Edits to a nanobody directed at a clostridial Smr domain-containing protein

The starting design was a 126-residue nanobody that lay against its target, an Smr domain-containing protein from Clostridia, mainly through its CDR3 loop. All structures and binding effects described here were computed, not measured, and may be mistaken.

Target sequence: MNAGIWELDLHGKNVLQAKQEVDAALKKADSSVYRLRIIHGFHGGTGIRSMLQEEYSYGREPKVKRIQGGVNPGITELVLRDY

Starting nanobody sequence: QVQLVESGGGSVQAGGSLRLSCAASGNVSTVFAYGWFRQAPGKEREGVAALIKRDGGTYYADSVKGRFTVSLDNAKNTVYLQMNSLKPEDTALYYCAALLLSLRIGPLRPQVYDYWGQGTQVTVSA

Folding the sequences together gives this model.
Amino acid sequence: MNAGIWELDLHGKNVLQAKQEVDAALKKADSSVYRLRIIHGFHGGTGIRSMLQEEYSYGREPKVKRIQGGVNPGITELVLRDY
Amino acid sequence: QVQLVESGGGSVQAGGSLRLSCAASGNVSTVFAYGWFRQAPGKEREGVAALIKRDGGTYYADSVKGRFTVSLDNAKNTVYLQMNSLKPEDTALYYCAALLLSLRIGPLRPQVYDYWGQGTQVTVSA
Repeated sequence: MNAGIWELDLHGKNVLQAKQEVDAALKKADSSVYRLRIIHGFHGGTGIRSMLQEEYSYGREPKVKRIQGGVNPGITELVLRDY
Repeated sequence: QVQLVESGGGSVQAGGSLRLSCAASGNVSTVFAYGWFRQAPGKEREGVAALIKRDGGTYYADSVKGRFTVSLDNAKNTVYLQMNSLKPEDTALYYCAALLLSLRIGPLRPQVYDYWGQGTQVTVSA
């Protein structure tokens, strides 16, 4: 079990649902969770990706230190702690 | 908003088998995954098995791989844990739990689960 990375599968969620799940995951994450990996897909639109950039960049959410792309455009990572 | 009722616990000799059931009711369409957890006296609650409802993906603790199988009957909203080759160290109170967050990594962590059953006792004698 990878204790430091949580992976949310938001495939097929609308933007409101996706934001609600990300916020709930952030609330549940303790100090052992370093990354929240969001699988949102790329085919069919970029609404979740755009929401993540808008809501979690630039310190807008204090728990998120920065946002970065994942291994492909359907994945975004929220960095919660740097080591 | 999701109710979970476990059954099927009991006493069995080492090497035996038991099948636990967990009947889910309420807003079951909101459930992303079901998990089985256990707690022995003096120990922390630990993840045993989990099943992702949408695609049937399964996760197992290393201590039970090859011996336990989690499954779901969607028509009955009932989750099963088939426990084979039971050992005395499997003795514990077993809990069913429901996870609403769409977490694919982390489904054996009790802290993320939203709803819990009352538990069913499994006792394995030498």

Numbering is sequential along each chain rather than by an antibody scheme; residues named here with numbers below 40 are the target's, and the rest are the binder's. Binder Ser102 and Arg104 paired backbone to backbone with Asp9 and Glu7 of a target strand, and Ser102 also hydrogen-bonded to Lys13 and Glu21. Leu101 rested on the helix bearing Glu21, Ala24, Ala25 and Lys28. Leu103 touched Trp6 and Leu8, Ile105 touched Glu7, and Val112 touched Trp6. Salt bridges joined Arg104 and the CDR2 residue Arg54 to Asp9, and Asp114 to Lys28. Each mutant was built from, and compared with, the best design so far, called the working design.

The predicted effect on affinity of changing proline 107 to leucine was beneficial. Neither residue made steady contact with the target, but Ile105 gained a backbone hydrogen bond with Glu7, Arg109 bonded to Ser32, and Gln111 met Trp6. Removing the rigid proline may have let the loop settle differently. This mutant became the working design.

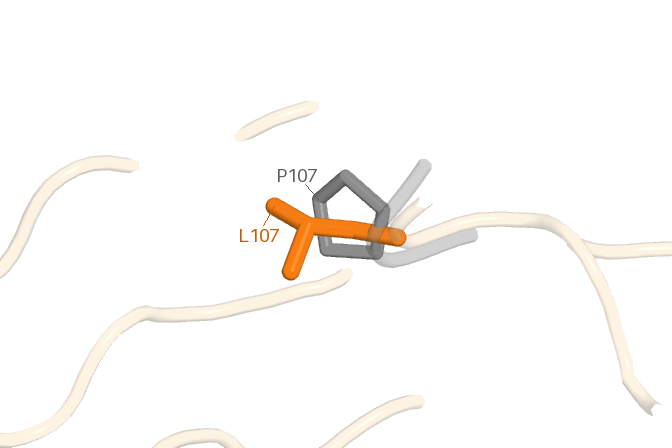
Proline 107 to leucine, with no target residue near enough to draw; close-ups show old side chains in gray, new ones in orange and target residues in blue. In every panel, a dashed line is a polar contact in that particular model; the text counts only contacts that most of the models share.

Changing arginine 54 to leucine, isoleucine 105 to valine and leucine 108 to isoleucine was predicted to impair binding greatly. The Arg54 salt bridge with Asp9 disappeared, and Val105 lost Asn2 and the backbone bond with Glu7. Position 108 stayed clear of the target. No single edit could be blamed.

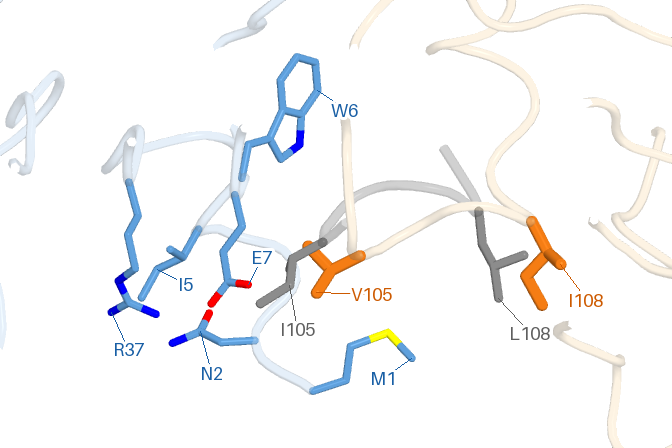
Isoleucine 105 to valine and leucine 108 to isoleucine, with target Asn2, Trp6 and Glu7.

After isoleucine 105 to leucine alone, modelled affinity for the target was reduced. Leu105 still touched Glu7 but lost its backbone bond there and its contact with Asn2, suggesting that in this setting the loop lay less closely along the strand.

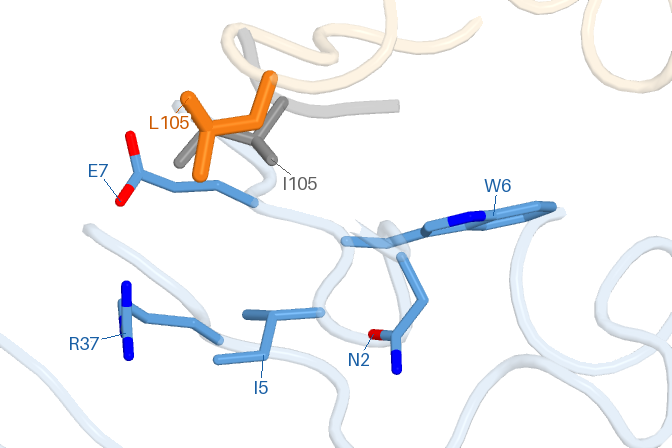
Isoleucine 105 to leucine, with target Asn2, Ile5, Trp6 and Glu7.

For arginine 104 to lysine, affinity was classed as compromised in the prediction. Lysine kept the positive charge and the backbone bond with Glu7 but formed no salt bridge with Asp9. Arginine's longer reach and broad guanidinium group may suit this acidic patch better.

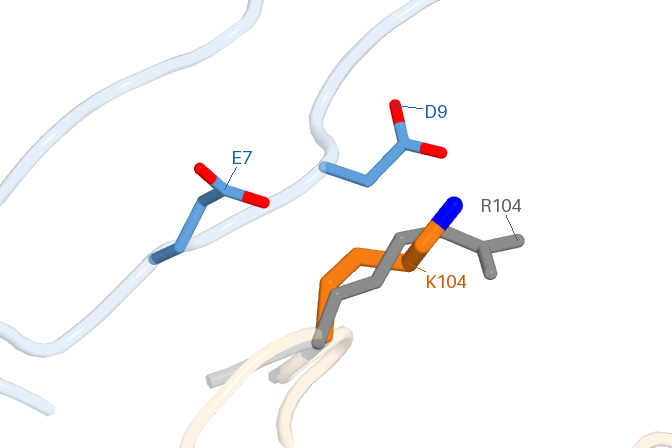
Arginine 104 to lysine, with target Glu7 and Asp9.

The computed effect of leucine 101 to aspartate, arginine 104 to serine and isoleucine 105 to asparagine was detrimental. Asp101 gained a salt bridge with Lys28 but gave up nonpolar contact with the helix and sat near the like-charged Glu21. Ser104 and Asn105 hydrogen-bonded to the strand, which apparently did not offset these changes and the lost bridge to Asp9.

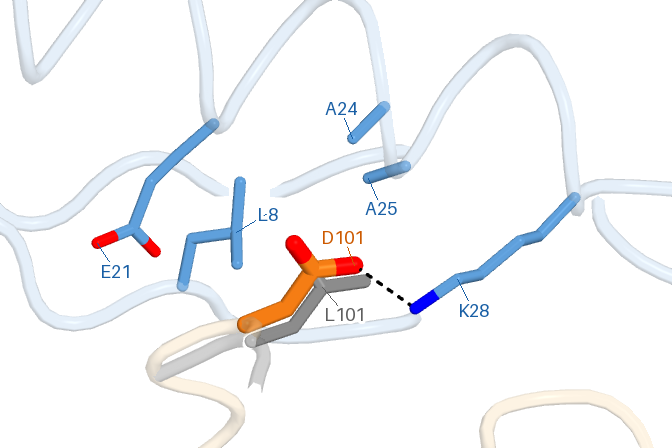
Leucine 101 to aspartate, with target Glu21, Ala24, Ala25 and Lys28.

Arginine 54 to serine, arginine 109 to histidine and glutamine 111 to asparagine together were predicted to improve binding. Arg109 had bonded to Ser32; His109 kept that bond, added Asp30 and lay against Trp6, plausibly because its ring offers both polar atoms and a flat face. Asn111 left Trp6 but retained bonds to Asp30 and the Lys28 backbone. The Arg54 salt bridge was lost and thus appeared dispensable. All three edits entered the working design.

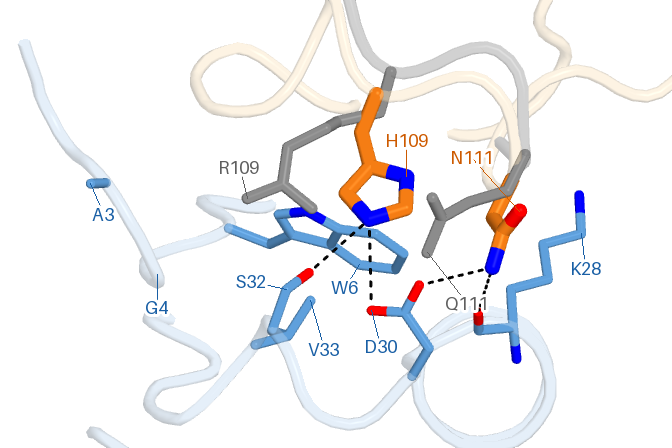
Arginine 109 to histidine and glutamine 111 to asparagine, with target Trp6, Lys28, Asp30 and Ser32.

Predicted affinity after leucine 103 to methionine, isoleucine 105 to tyrosine and histidine 109 to phenylalanine was sharply reduced. Met103 lost Leu8, and Tyr105 lost the backbone bond with Glu7. Phe109, whose ring lacks histidine's nitrogens, left Trp6, Asp30 and Ser32 for Met1 and Ala3.

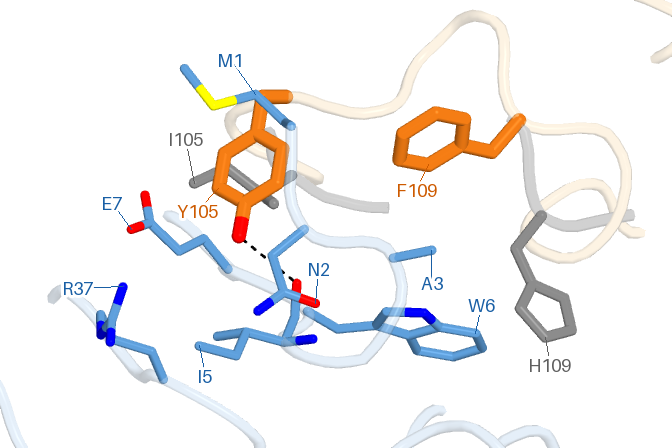
Isoleucine 105 to tyrosine and histidine 109 to phenylalanine, with target Met1, Ala3, Trp6 and Glu7.

With glycine 106 to valine, histidine 109 to arginine and asparagine 111 to histidine, expected affinity was severely compromised. Val106 made fuller contact with Trp6, but Arg109 shifted to Ala3 and His111 only grazed the target. The hydrogen bonds from these positions to Lys28, Asp30 and Ser32 were gone, as was the Ile105 backbone bond.

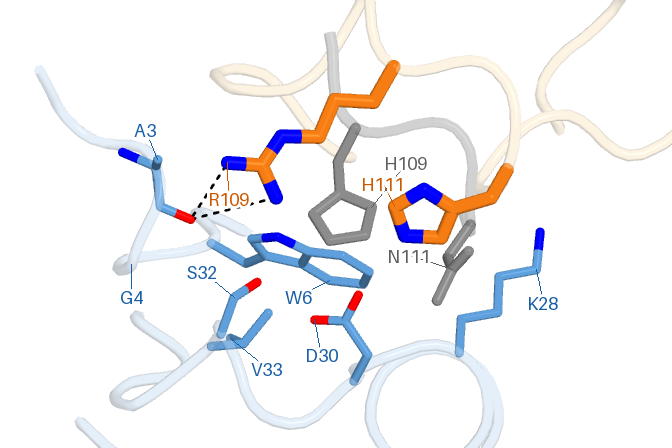
Histidine 109 to arginine and asparagine 111 to histidine, with target Ala3, Trp6, Lys28, Asp30 and Ser32.

The modelled effect of serine 102 to leucine, leucine 103 to isoleucine and valine 112 to leucine was strongly detrimental. The mutant could not be placed reliably on the target, so its contacts were unknown. Leu102 lacked the hydroxyl that had served Lys13 and Glu21, one of several possible causes.

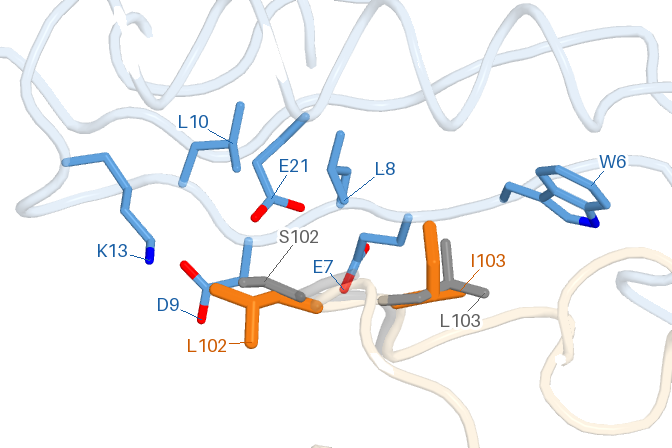
Serine 102 to leucine and leucine 103 to isoleucine, with target Trp6, Leu8, Lys13 and Glu21.

Isoleucine 105 to arginine, asparagine 111 to serine and valine 112 to leucine were expected to weaken binding substantially. Arg105 formed a salt bridge with Glu7 but lost the backbone bond and approached the positive Arg37. Ser111 shed asparagine's hydrogen bonds, and His109 lost Trp6 and Asp30. Leu112 reproduced valine's contacts.

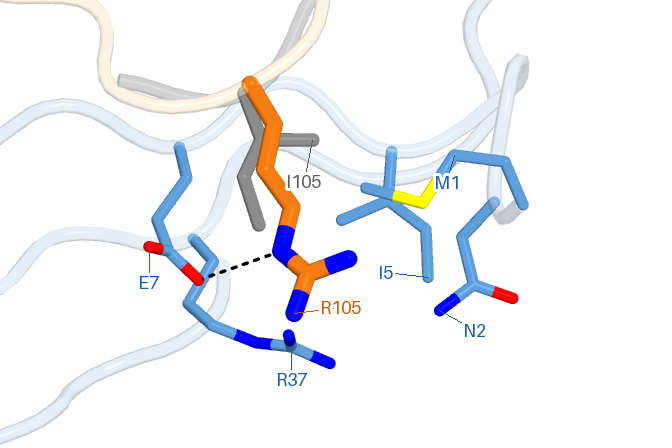
Isoleucine 105 to arginine, with target Met1, Glu7 and Arg37.

Computed affinity after isoleucine 105 to tryptophan, glycine 106 to proline and valine 112 to methionine was lower. Trp105 preserved the backbone bond with Glu7, and Pro106 and Met112 both touched Trp6. His109, however, lost Trp6 and Asp30, perhaps displaced by the added bulk.

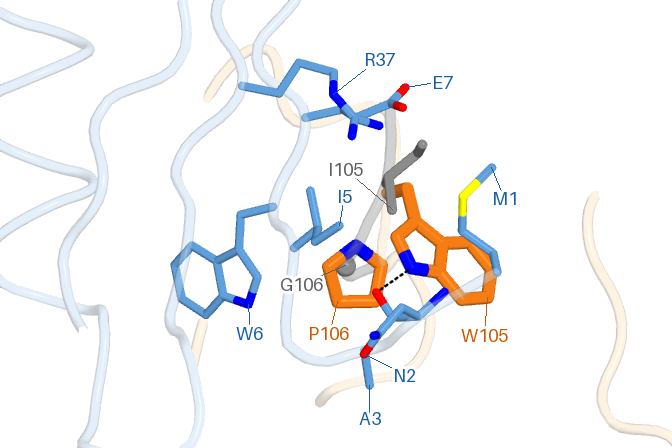
Isoleucine 105 to tryptophan and glycine 106 to proline, with target Met1, Asn2, Trp6 and Glu7.

For leucine 103 to isoleucine, isoleucine 105 to proline and asparagine 111 to serine, predicted affinity was badly compromised. No dependable arrangement of the complex emerged. Proline has no amide hydrogen and could have disrupted pairing with Glu7, although its contribution was not isolated.

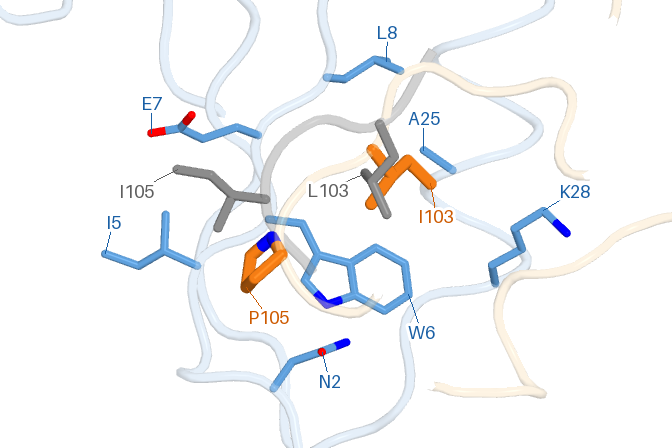
Isoleucine 105 to proline and leucine 103 to isoleucine, with target Trp6, Glu7 and Leu8.

The expected effect of leucine 103 to arginine alone was highly detrimental, and the binder's position became uncertain. Leucine had lain against Trp6 and Leu8, a nonpolar surface that presumably accommodates a long, charged side chain poorly.

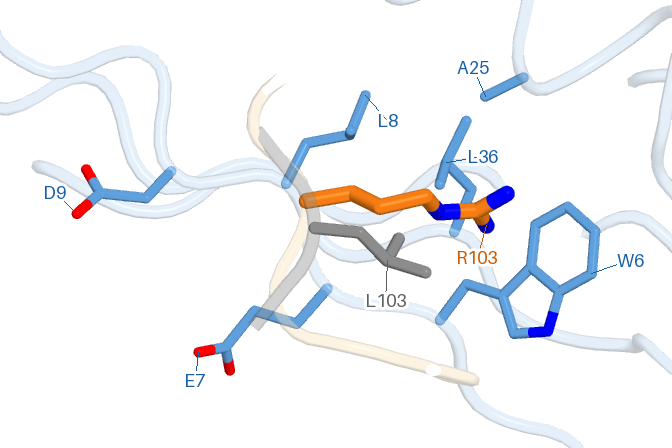
Leucine 103 to arginine, laid onto the working design's pose, with target Trp6, Leu8, Ala25 and Leu36.

Serine 102 to aspartate, leucine 103 to serine and isoleucine 105 to phenylalanine were predicted to impair binding severely. No trustworthy placement was obtained. Asp102 would have brought negative charge near Glu21, and Ser103 would have left the nonpolar surface largely uncovered, but these remained conjectures.

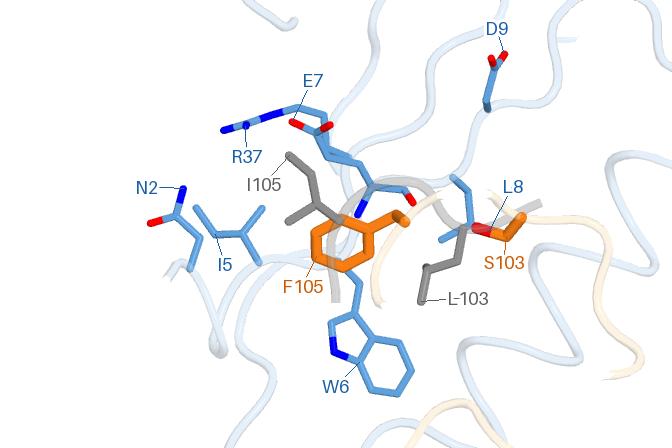
Isoleucine 105 to phenylalanine and leucine 103 to serine, with target Trp6, Glu7 and Leu8.

Modelled affinity after glycine 57 to isoleucine, leucine 99 to asparagine and isoleucine 105 to leucine was improved. Positions 57, in CDR2, and 99 had no steady target contact before or after. Unlike in the earlier single mutant, Leu105 kept Asn2 and the Glu7 backbone bond, so its fit seemed to depend on context. Leu101 regained Lys28, while Leu103 lost Trp6, Asn111 lost Asp30 and Val112 lost its bond to Lys28. These contacts did not explain the gain. The mutant became the working design.

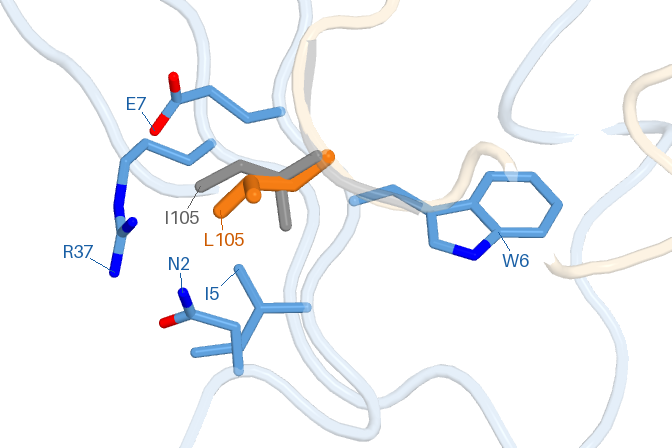
Isoleucine 105 to leucine, with target Asn2, Trp6, Glu7 and Arg37.

With serine 102 to tyrosine, leucine 105 to isoleucine and asparagine 111 to serine, computed affinity was compromised. Tyr102 kept its backbone bonds and leaned on Leu10, Lys13 and Glu21, but lost serine's side-chain hydrogen bonds. Ile105 lost Asn2, and Ser111 kept the Lys28 backbone bond without asparagine's close packing.

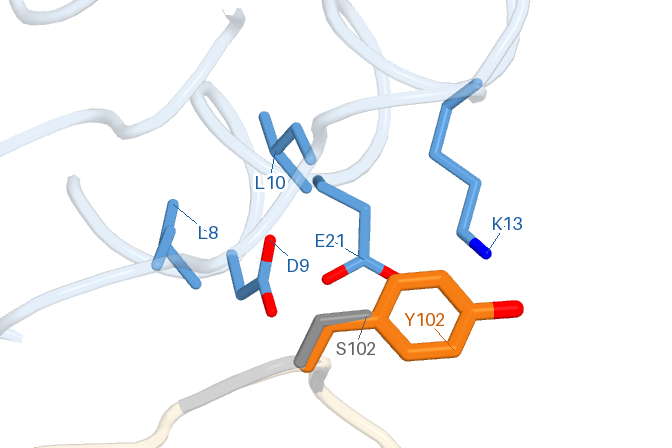
Serine 102 to tyrosine, with target Asp9, Leu10, Lys13 and Glu21.

The predicted effect of leucine 103 to proline was strongly detrimental, with no reliable model of the complex. Proline probably both forfeited the reach to Leu8 and distorted the backbone between the strand-pairing residues 102 and 104.

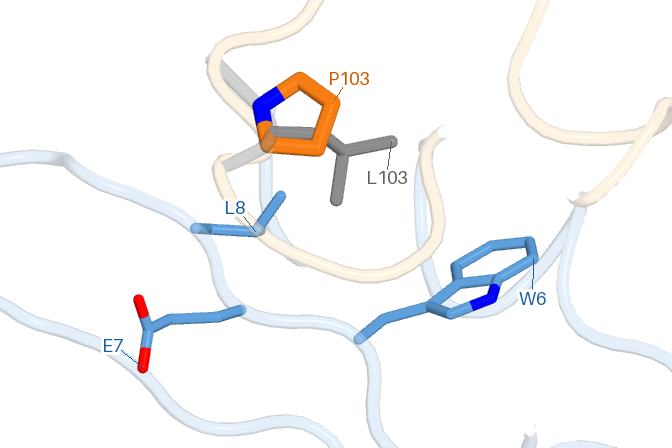
Leucine 103 to proline, with target Trp6, Glu7 and Leu8.

Isoleucine 57 to serine, leucine 107 to valine and histidine 109 to arginine were expected to impair binding greatly. Arg109 bonded to Ala3 and Ser32 and formed a salt bridge with Asp30, but left Trp6. Positions 57 and 107 remained out of steady contact, and the interface changes did not account for so large a loss.

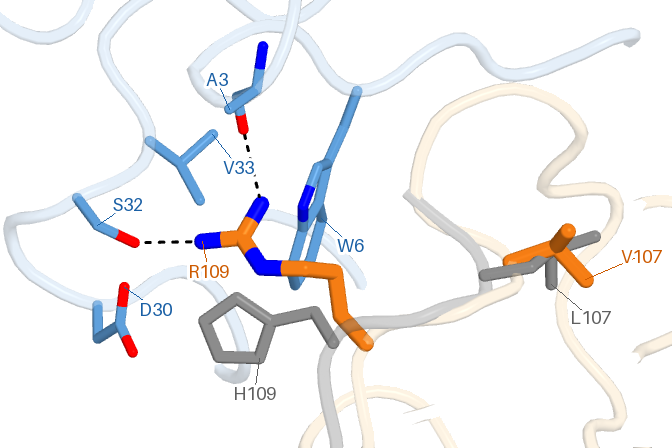
Histidine 109 to arginine and leucine 107 to valine, with target Ala3, Trp6, Asp30 and Ser32.

The best design overall carried Ser54, Ile57, Asn99, Leu105, Leu107, His109 and Asn111. It was predicted to bind far better than the starting design, and its interface was modelled with confidence.

Final nanobody sequence: QVQLVESGGGSVQAGGSLRLSCAASGNVSTVFAYGWFRQAPGKEREGVAALIKSDGITYYADSVKGRFTVSLDNAKNTVYLQMNSLKPEDTALYYCAANLLSLRLGLLHPNVYDYWGQGTQVTVSA

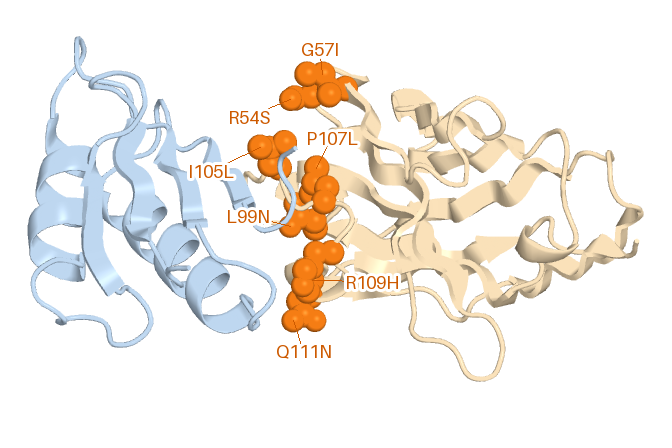
The final complex, with the target pale blue, the binder pale orange and side chains differing from the start as orange spheres.

Against this target, the predictions favored a CDR3 whose backbone paired with Asp9 and Glu7 through positions 102, 104 and 105. They favored a nonpolar leucine at 101 against the helix, a small hydrogen-bonding serine at 102 for Lys13 and Glu21, and leucine at 103 against Leu8; every mutant that replaced Leu103 fared far worse. Arginine was preferred at 104, although its salt bridge was absent from the final model, and leucine or isoleucine at 105, depending on context. Further along, His109 combined ring contact on Trp6 with bonds to Asp30 and Ser32, Val112 touched Trp6, and Asn111 and Asp114 engaged Lys28. Leucine was favored over proline at 107, despite lying off the interface. The predictions argued against charge or proline at 103 and, less certainly because the edits came in groups, against acidic residues near Glu21, aromatic or charged residues at 105, and trading snug contacts for new salt bridges.